The target is a DUF1292 domain-containing protein, and the sequence used here may be just one domain of it. The binding site combines a β-sheet surface bearing aromatic side chains, the adjoining loops, and a helical stretch rich in glutamate and aspartate.

Target sequence: MTVSIMDAAMTYTKEDGYVGKVQFSVEGHAHEYEITLHSKRGTDWGYGLFFLNESGKEEQLEQVEDELEENDELFDQLVQAAKDKLAP

The binder is a nanobody (VHH) of 121 residues, numbered sequentially along the chain rather than by an antibody scheme.

Starting design: EVQLVESGGGLVQPGRSLTLSCAASGFTVSGWVMTWYRQAPGKQRELVAFIFGERIGYADSVKGRFTISRDNAKNSIYLQMNSLRPEDTALYYCAARTPFVERGRERLHYWGQGTQVTVSS

Co-folded model of the target and the binder:
């Protein structure tokens, strides 16, 4: 699965931990996505996946969700894109 | 205990309207991704509409005719179905899933039992 990063952001607070967002497109998919990322300590990550603007096909969303669980390289790519936006 | 209870289905003539309701218990609907699905006999289940926060989406087949909404005080979501067609005949059910999942853990996803909508002359 080939993705293109469109935008990314991350913030950190002691109460909320790391909270990030990455907007991306997937080659061959009809619509773009946004992943939200959270981690208390920056080592274990939770996420949510959404259509960025308009709803696309649920089947395509489910394909991305499956990849996020099974493809470590893709997941780490998205996490790193958000981390790169975190202020020191 | 999580429960989703749909209501408002029935038999209606083409061109008429119906409002479906989904009452939730065991969680707060405003914090979850709430979805209406439908399944006609012999067909695959399809997404009709979803709502999470300010994000709302619709299947192409229902855009402009159906509206999803949320009432936080009643912990419920609704589906307003206008200009109904025979092709809208299906079992309609709501589903709830957490907006976030810890990677590697099982995603929480709950389904209602459904309410039948039949559009016929």
């Amino acid at each position: 699965m080939t993705v293109s990063i469109m935008d990314a952001a991350m913030t950190y607070t002691k109460e909320d931990g790391y909270v990030g967002k990455v907007q991306f497109s997937v080659e061959g998919h009809a619509h773009e996505y946004e992943i939200t990322l959270h981690s208390k300590r920056g080592t274990d990550w939770g996420y949510g996946l959404f259509f960025l603007n308009e709803s696309g096909k649920e089947e395509q969303l489910e394909q991305v969700e499956d990849e996020l669980e099974e493809n470590d390289e893709l997941f780490d790519q998205l996490v790193q894109a958000a981390k790169d936006k975190l202020a020191p | 205990e999580v429960q989703l209870v749909e209501s408002g289905g029935g038999l209606v003539q083409p061109g008429r309207s119906l409002t479906l309701s989904c009452a939730a218990s065991g969680f707060t609907v405003s914090g979850w991704v709430m979805t209406w699905y439908r399944q006609a006999p012999g067909k695959q289940r399809e997404l009709v509409a979803f709502i999470f926060g300010e994000r709302i989406g619709y299947a192409d087949s229902v855009k402009g005719r159906f509206t999803i909404s949320r009432d936080n005080a009643k912990n419920s979501i609704y589906l307003q179905m206008n200009s109904l067609r025979p092709e809208d005949t299906a079992l309609y059910y709501c589903a709830a899933r957490t907006p976030f999942v810890e990677r590697g853990r099982e995603r929480l996803h709950y389904w209602g039992q459904g309410t039948q909508v039949t559009v016929s002359s």

Every structure and outcome here is computed, and none comes from a binding experiment. Each round makes one or more swaps in the parent, meaning the best design so far, and compares the variant with it.

## Round 1: G57S and E102L

The binder's Gly57, in CDR2, grazes target Ser55, while its Glu102, in CDR3, lies near the like charge of target Asp44. Is G57S with E102L an upgrade over the parent for binding?

Prediction: Yes, it's an upgrade, and both swaps are kept. Ser57 hydrogen-bonds to target Ser55, and Leu102 rests against target Asp44. The added bond, relief of charge repulsion, or both could be responsible.

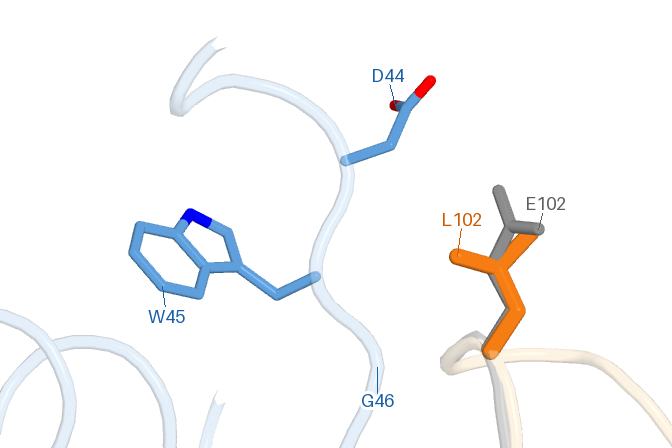
E102L is shown with the old side chain in gray, the new one in orange, and target Asp44, Trp45 and Gly46 in blue. Each close-up shows one of several predicted models, with close polar atoms joined by dashes; some don't hold up in repeat predictions, and the text doesn't count them.

## Round 2: A59I and P99L

Ala59 in CDR2 brushes target Ser55, and Pro99 in CDR3 lightly touches target Tyr47, Gly48 and Phe50. If the variant with A59I and P99L were built, would it beat the parent at binding?

Prediction: Probably not; it would fall far short, so the parent stays. The variant cannot be placed reliably on the target. Either larger side chain may lack room.

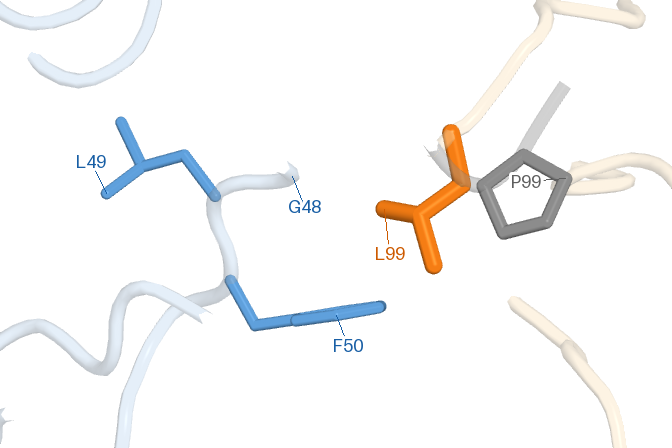
P99L is shown beside target Gly48, Leu49 and Phe50.

## Round 3: G104R

Gly104 in CDR3 hydrogen-bonds through its backbone to target Glu69. Does G104R strengthen or weaken the complex?

Prediction: It weakens it greatly, and the swap is dropped. No dependable bound arrangement emerges. Although arginine complements the acidic surroundings, the loop probably needs glycine's small size or unusual backbone freedom here.

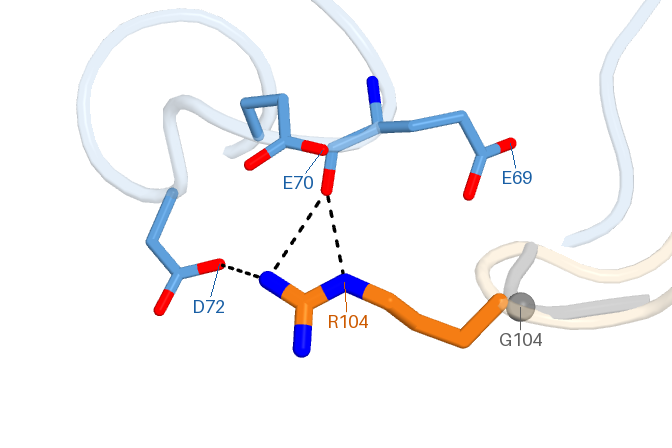
G104R appears with target Glu69, Glu70 and Asp72.

## Round 4: P99M and L102Y

In CDR3, Pro99 skims target Tyr47, Gly48 and Phe50, and Leu102 lies against target Asp44. What consequence do P99M and L102Y have for binding?

Prediction: Binding becomes much weaker, and neither swap is kept. The binder's placement is too uncertain to read contacts from. Extra bulk may distort CDR3, but neither swap can be blamed alone.

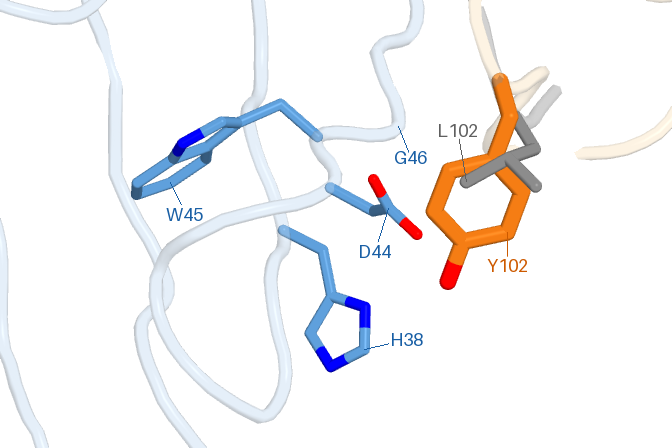
L102Y is shown near target His38, Asp44, Trp45 and Gly46.

## Round 5: F52Y

Phe52 in CDR2 sits against Phe50 on the target's sheet. Gain, loss or no change from F52Y?

Prediction: Gain, and Tyr52 joins the parent. It meets the same target ring, preserving the aromatic packing. The added hydroxyl may suit a partly exposed position, though the contacts do not explain the improvement.

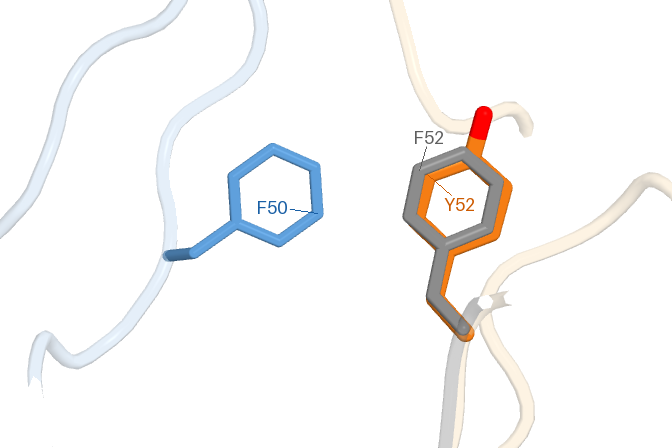
F52Y is shown next to target Phe50.

## Round 6: F50Y, P99I and R107W

The binder's own Phe50, in CDR2, leans on target Phe50. In CDR3, Pro99 grazes target Tyr47, Gly48 and Phe50, and Arg107 just reaches target Tyr47 and Glu65. Are F50Y, P99I and R107W together an upgrade for binding?

Prediction: No, they're a large downgrade, and the parent stands. Tyr50 hydrogen-bonds to the backbone of target Phe51, Trp107 lies against target Tyr47 and Gly48, and Ile99 keeps proline's light contacts. Other contacts form too, but the losses include the hydrogen bond from binder Tyr37 to target Glu58. Such losses, or removing a positive charge near an acidic helix, may outweigh the additions.

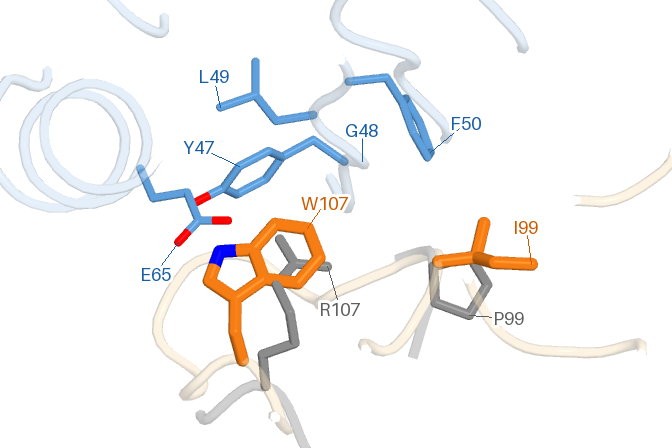
R107W and P99I appear with target Tyr47, Gly48, Leu49, Phe50 and Glu65.

## Round 7: Y58F

Tyr58 in CDR2 uses its backbone to hydrogen-bond with target Ser55. If the Y58F variant were built, would it beat the parent at binding?

Prediction: Probably not; they'd be about even, so Tyr58 stays. Phe58 keeps the backbone-to-backbone bond with target Ser55, though a further backbone bond to that residue disappears. The hydroxyl seems to matter little, as fits a main-chain contact.

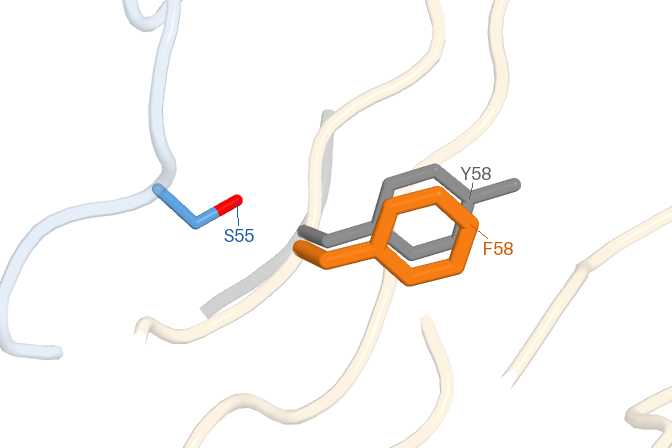
Y58F is shown beside target Ser55.

## Round 8: I56T and G104V

Ile56 in CDR2 has only slight contact with target Asn53, and the backbone of Gly104 in CDR3 bonds to target Glu69. Do I56T and G104V strengthen or weaken the complex?

Prediction: They weaken it severely, and both are discarded. No trustworthy complex results. Given round 3, losing Gly104 is the likelier cause, since branched valine restricts the backbone, but I56T may contribute.

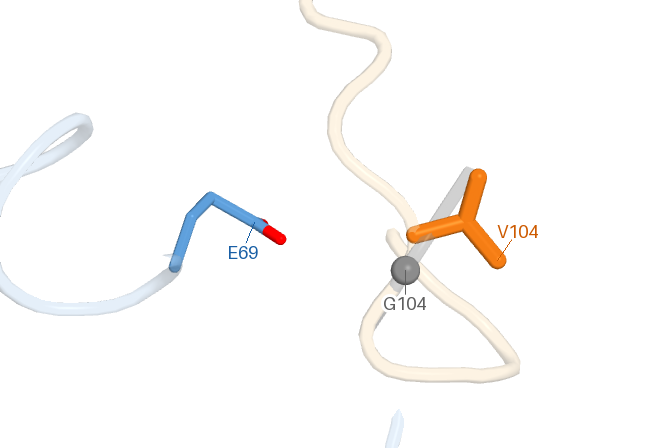
G104V is shown with target Glu69.

## Round 9: H109R

His109 in CDR3 makes no lasting contact with the target. What consequence does H109R have for binding?

Prediction: Binding becomes stronger, and the swap is carried forward. Arg109 forms a salt bridge with target Glu58. Arginine is longer than histidine and reliably positive, which probably lets it reach and complement the acidic helix.

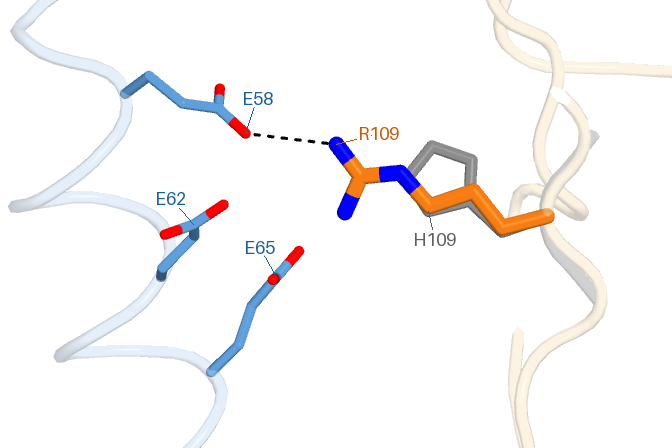
H109R appears with target Glu58, Glu62 and Glu65.

## Round 10: S57G and L102E

Ser57 in CDR2 nestles against target Ser55 and hydrogen-bonds to it, while Leu102 in CDR3 now brushes target Trp45 and Gly46. Gain, loss or no change from S57G with L102E?

Prediction: A large loss, so the parent is retained. Gly57 gives up the hydrogen bond, Glu102 keeps the same faint contacts, and binder Asp60 loses a bond to target His31. This reversal of round 1 again suggests that the serine hydroxyl, the absence of negative charge at 102, or both are helpful.

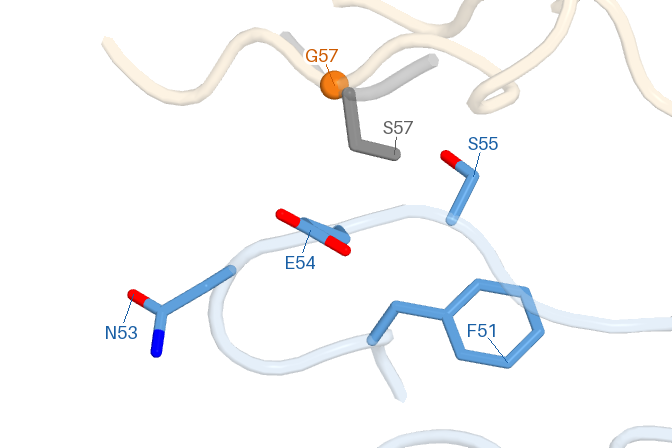
S57G is shown near target Phe51, Asn53, Glu54 and Ser55.

## Round 11: R103Y

Arg103 in CDR3 lies against target Tyr47, Glu69 and Phe75 and forms a salt bridge with target Asp72. It also hydrogen-bonds to the backbone of target Leu68 and Glu69, and its own backbone pairs with that of target Trp45. Is R103Y an upgrade for binding?

Prediction: No, it's a steep downgrade, and Arg103 stays. The variant finds no convincing position on the target. Tyrosine offers packing surface but presumably cannot replace arginine's charge and array of hydrogen-bond donors.

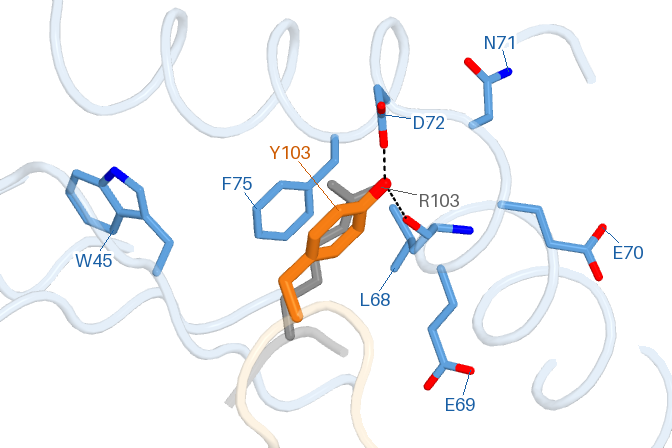
R103Y is shown among target residues including Trp45, Leu68, Glu69, Asp72 and Phe75.

## Round 12: P99G

Pro99 in CDR3 lightly touches target Tyr47, Gly48 and Phe50. If the P99G variant were built, would it beat the parent at binding?

Prediction: Probably not; it would fall short, and the parent is unchanged. Gly99 grazes the same residues plus target Leu49. Elsewhere, binder Ser57 trades packing for bonds to the target backbone, while the salt bridge from binder Arg45 to target Glu58 is among the losses. Without proline's ring, the loop may be looser in this parent.

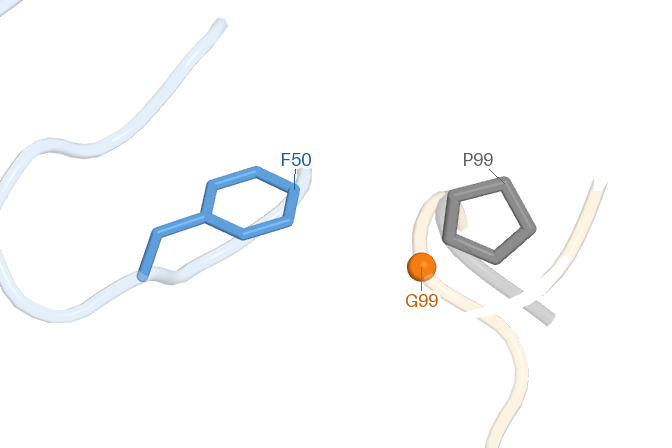
P99G is shown beside target Phe50.

## Round 13: V29I, W32Y and P99G

Val29 and Trp32 in CDR1 have no consistent target contact, and Pro99 in CDR3 skims target Tyr47, Gly48 and Phe50. Do V29I, W32Y and P99G strengthen or weaken the complex?

Prediction: They strengthen it, and all three enter the parent. None of the new residues gains a contact itself. However, binder Val33, Leu47 and Phe50 now settle against target Phe50, Ser55 and Phe51, respectively, while some other contacts lapse, including the salt bridge from binder Arg45 to target Glu62.

Because P99G alone is unfavorable in the same parent, one or both CDR1 swaps appear to make the difference, perhaps by adjusting how the loops sit. Whether Gly99 helps in their company is unknown.

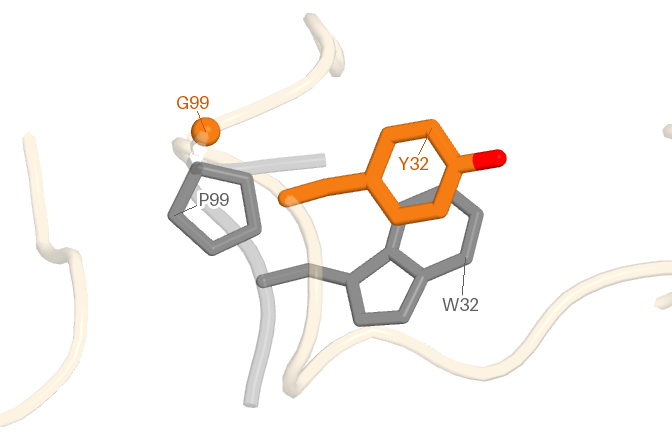
P99G and W32Y are shown, with no target residue near enough to draw.

## Round 14: V101F and R107K

In CDR3, Val101 rests on target Tyr47 and pairs backbones with it. Arg107 now lies along target Glu65 and forms salt bridges with it and target Asp66. What consequence do V101F and R107K have for binding?

Prediction: Binding becomes much weaker, so both swaps are dropped. Phe101 keeps valine's contacts, but Lys107 loses the salt bridges and leans on target Glu69 instead. Binder Arg97, Arg109 and Trp111 also lose packing against the helix. Lysine may be a poor stand-in for arginine's broad, flat charged group, although the bulk of Phe101 could also be responsible.

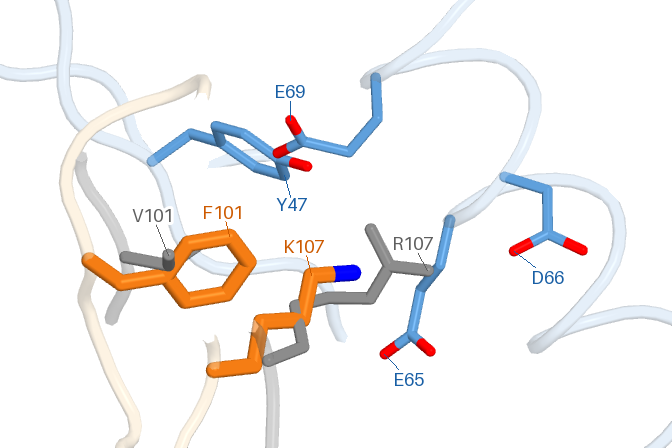
R107K and V101F appear with target Tyr47, Glu65, Asp66 and Glu69.

## Round 15: S57H, L102F and R103F

Ser57 in CDR2 hydrogen-bonds to target Asn53 and Ser55. In CDR3, Leu102 brushes target Trp45 and Gly46, and Arg103 engages target Trp45, Tyr47, Leu68, Glu69, Asp72 and Phe75. Gain, loss or no change from S57H, L102F and R103F?

Prediction: A heavy loss, and the parent stands. The bound geometry is too uncertain to assign contacts. Round 11 suggests that removing Arg103 could be enough, so little can be said of the other swaps.

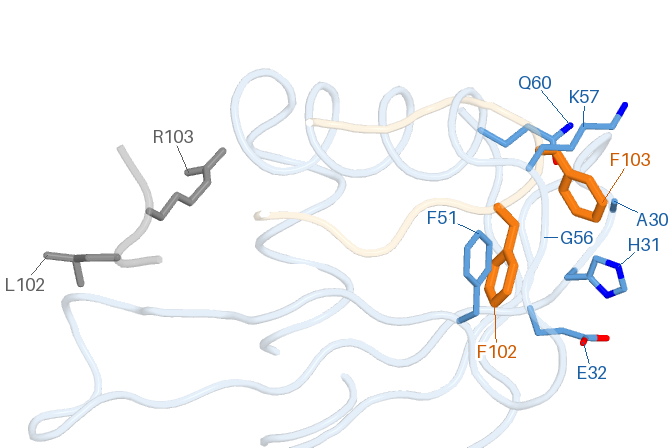
R103F and L102F are shown with the variant laid onto the parent's pose, near target residues including His31, Glu32, Phe51 and Lys57.

## Round 16: L102N

Leu102 in CDR3 makes only glancing contact with target Trp45 and Gly46. Is L102N an upgrade for binding?

Prediction: No, it's a sideways move, and Leu102 stays. Asn102 touches the same residues just as lightly. Since a neutral polar side chain does about as well, hydrophobic packing probably counts for little here.

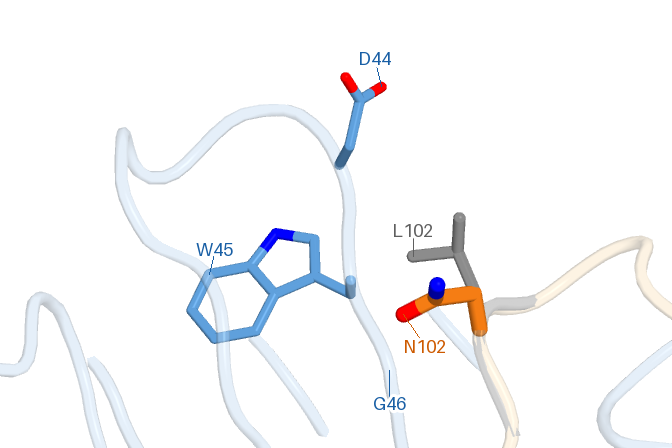
L102N is shown beside target Asp44, Trp45 and Gly46.

## Round 17: L102V and R103W

In CDR3, Leu102 grazes target Trp45 and Gly46. Arg103 lies against target Tyr47, Glu69 and Phe75, bonds to the target backbone and pairs with target Asp72. If the variant with L102V and R103W were built, would it beat the parent at binding?

Prediction: Probably not; it would fall far short, and neither swap is kept. No reliable placement is found. As with the other aromatic replacements at 103, loss of arginine's polar network is the likely cause, though L102V is not tested alone.

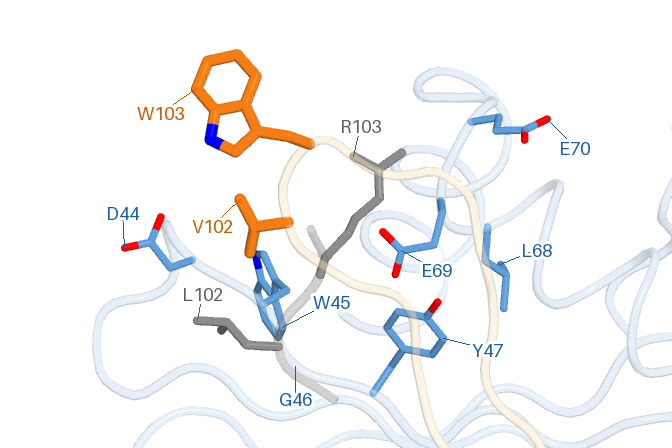
R103W and L102V are shown with the variant laid onto the parent's pose, near target residues including Asp44, Trp45, Tyr47 and Glu69.

## The final design and what the target favors

The best design is the one from round 13, carrying V29I, W32Y, F52Y, G57S, P99G, E102L and H109R. It is predicted to bind far better than the starting design, with moderate confidence in the modelled interface.

Final sequence: EVQLVESGGGLVQPGRSLTLSCAASGFTISGYVMTWYRQAPGKQRELVAFIYGERISYADSVKGRFTISRDNAKNSIYLQMNSLRPEDTALYYCAARTGFVLRGRERLRYWGQGTQVTVSS

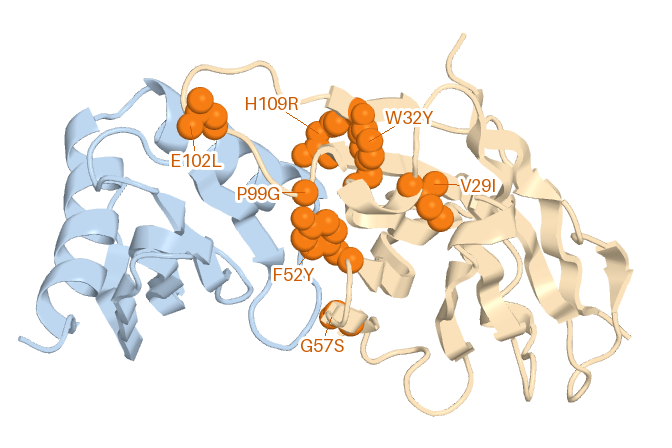
The final complex is shown with the target in pale blue, the binder in pale orange, and side chains that differ from the start as orange spheres.

The predictions favor CDR3 arginines facing the target's acidic helices. Binder Arg103 combines packing and backbone hydrogen bonds with a salt bridge to target Asp72. Binder Arg97, Arg107 and Arg109 between them pair with target Glu58, Glu62, Glu65 and Asp66, while framework residues Tyr37, Arg45 and Trp111 gather around target Glu58.

On the sheet, the favored design offers aromatic and nonpolar surface. Binder Val33, Phe50 and Tyr52 meet target Phe50, with tyrosine preferred to phenylalanine at 52, and binder Phe100 and Val101 cover target Tyr47. A small hydrogen-bonding serine at binder position 57 is favored together with an uncharged residue at 102, where leucine and asparagine do about equally well.

The predictions argue against replacing the binder's Gly104 or putting an aromatic residue at 103. Less directly, since these swaps come only in combinations, they discourage replacing Arg107 or placing a large nonpolar side chain at 99. Glycine at 99 fares well only alongside the CDR1 swaps, so residues that do not touch the target also deserve attention.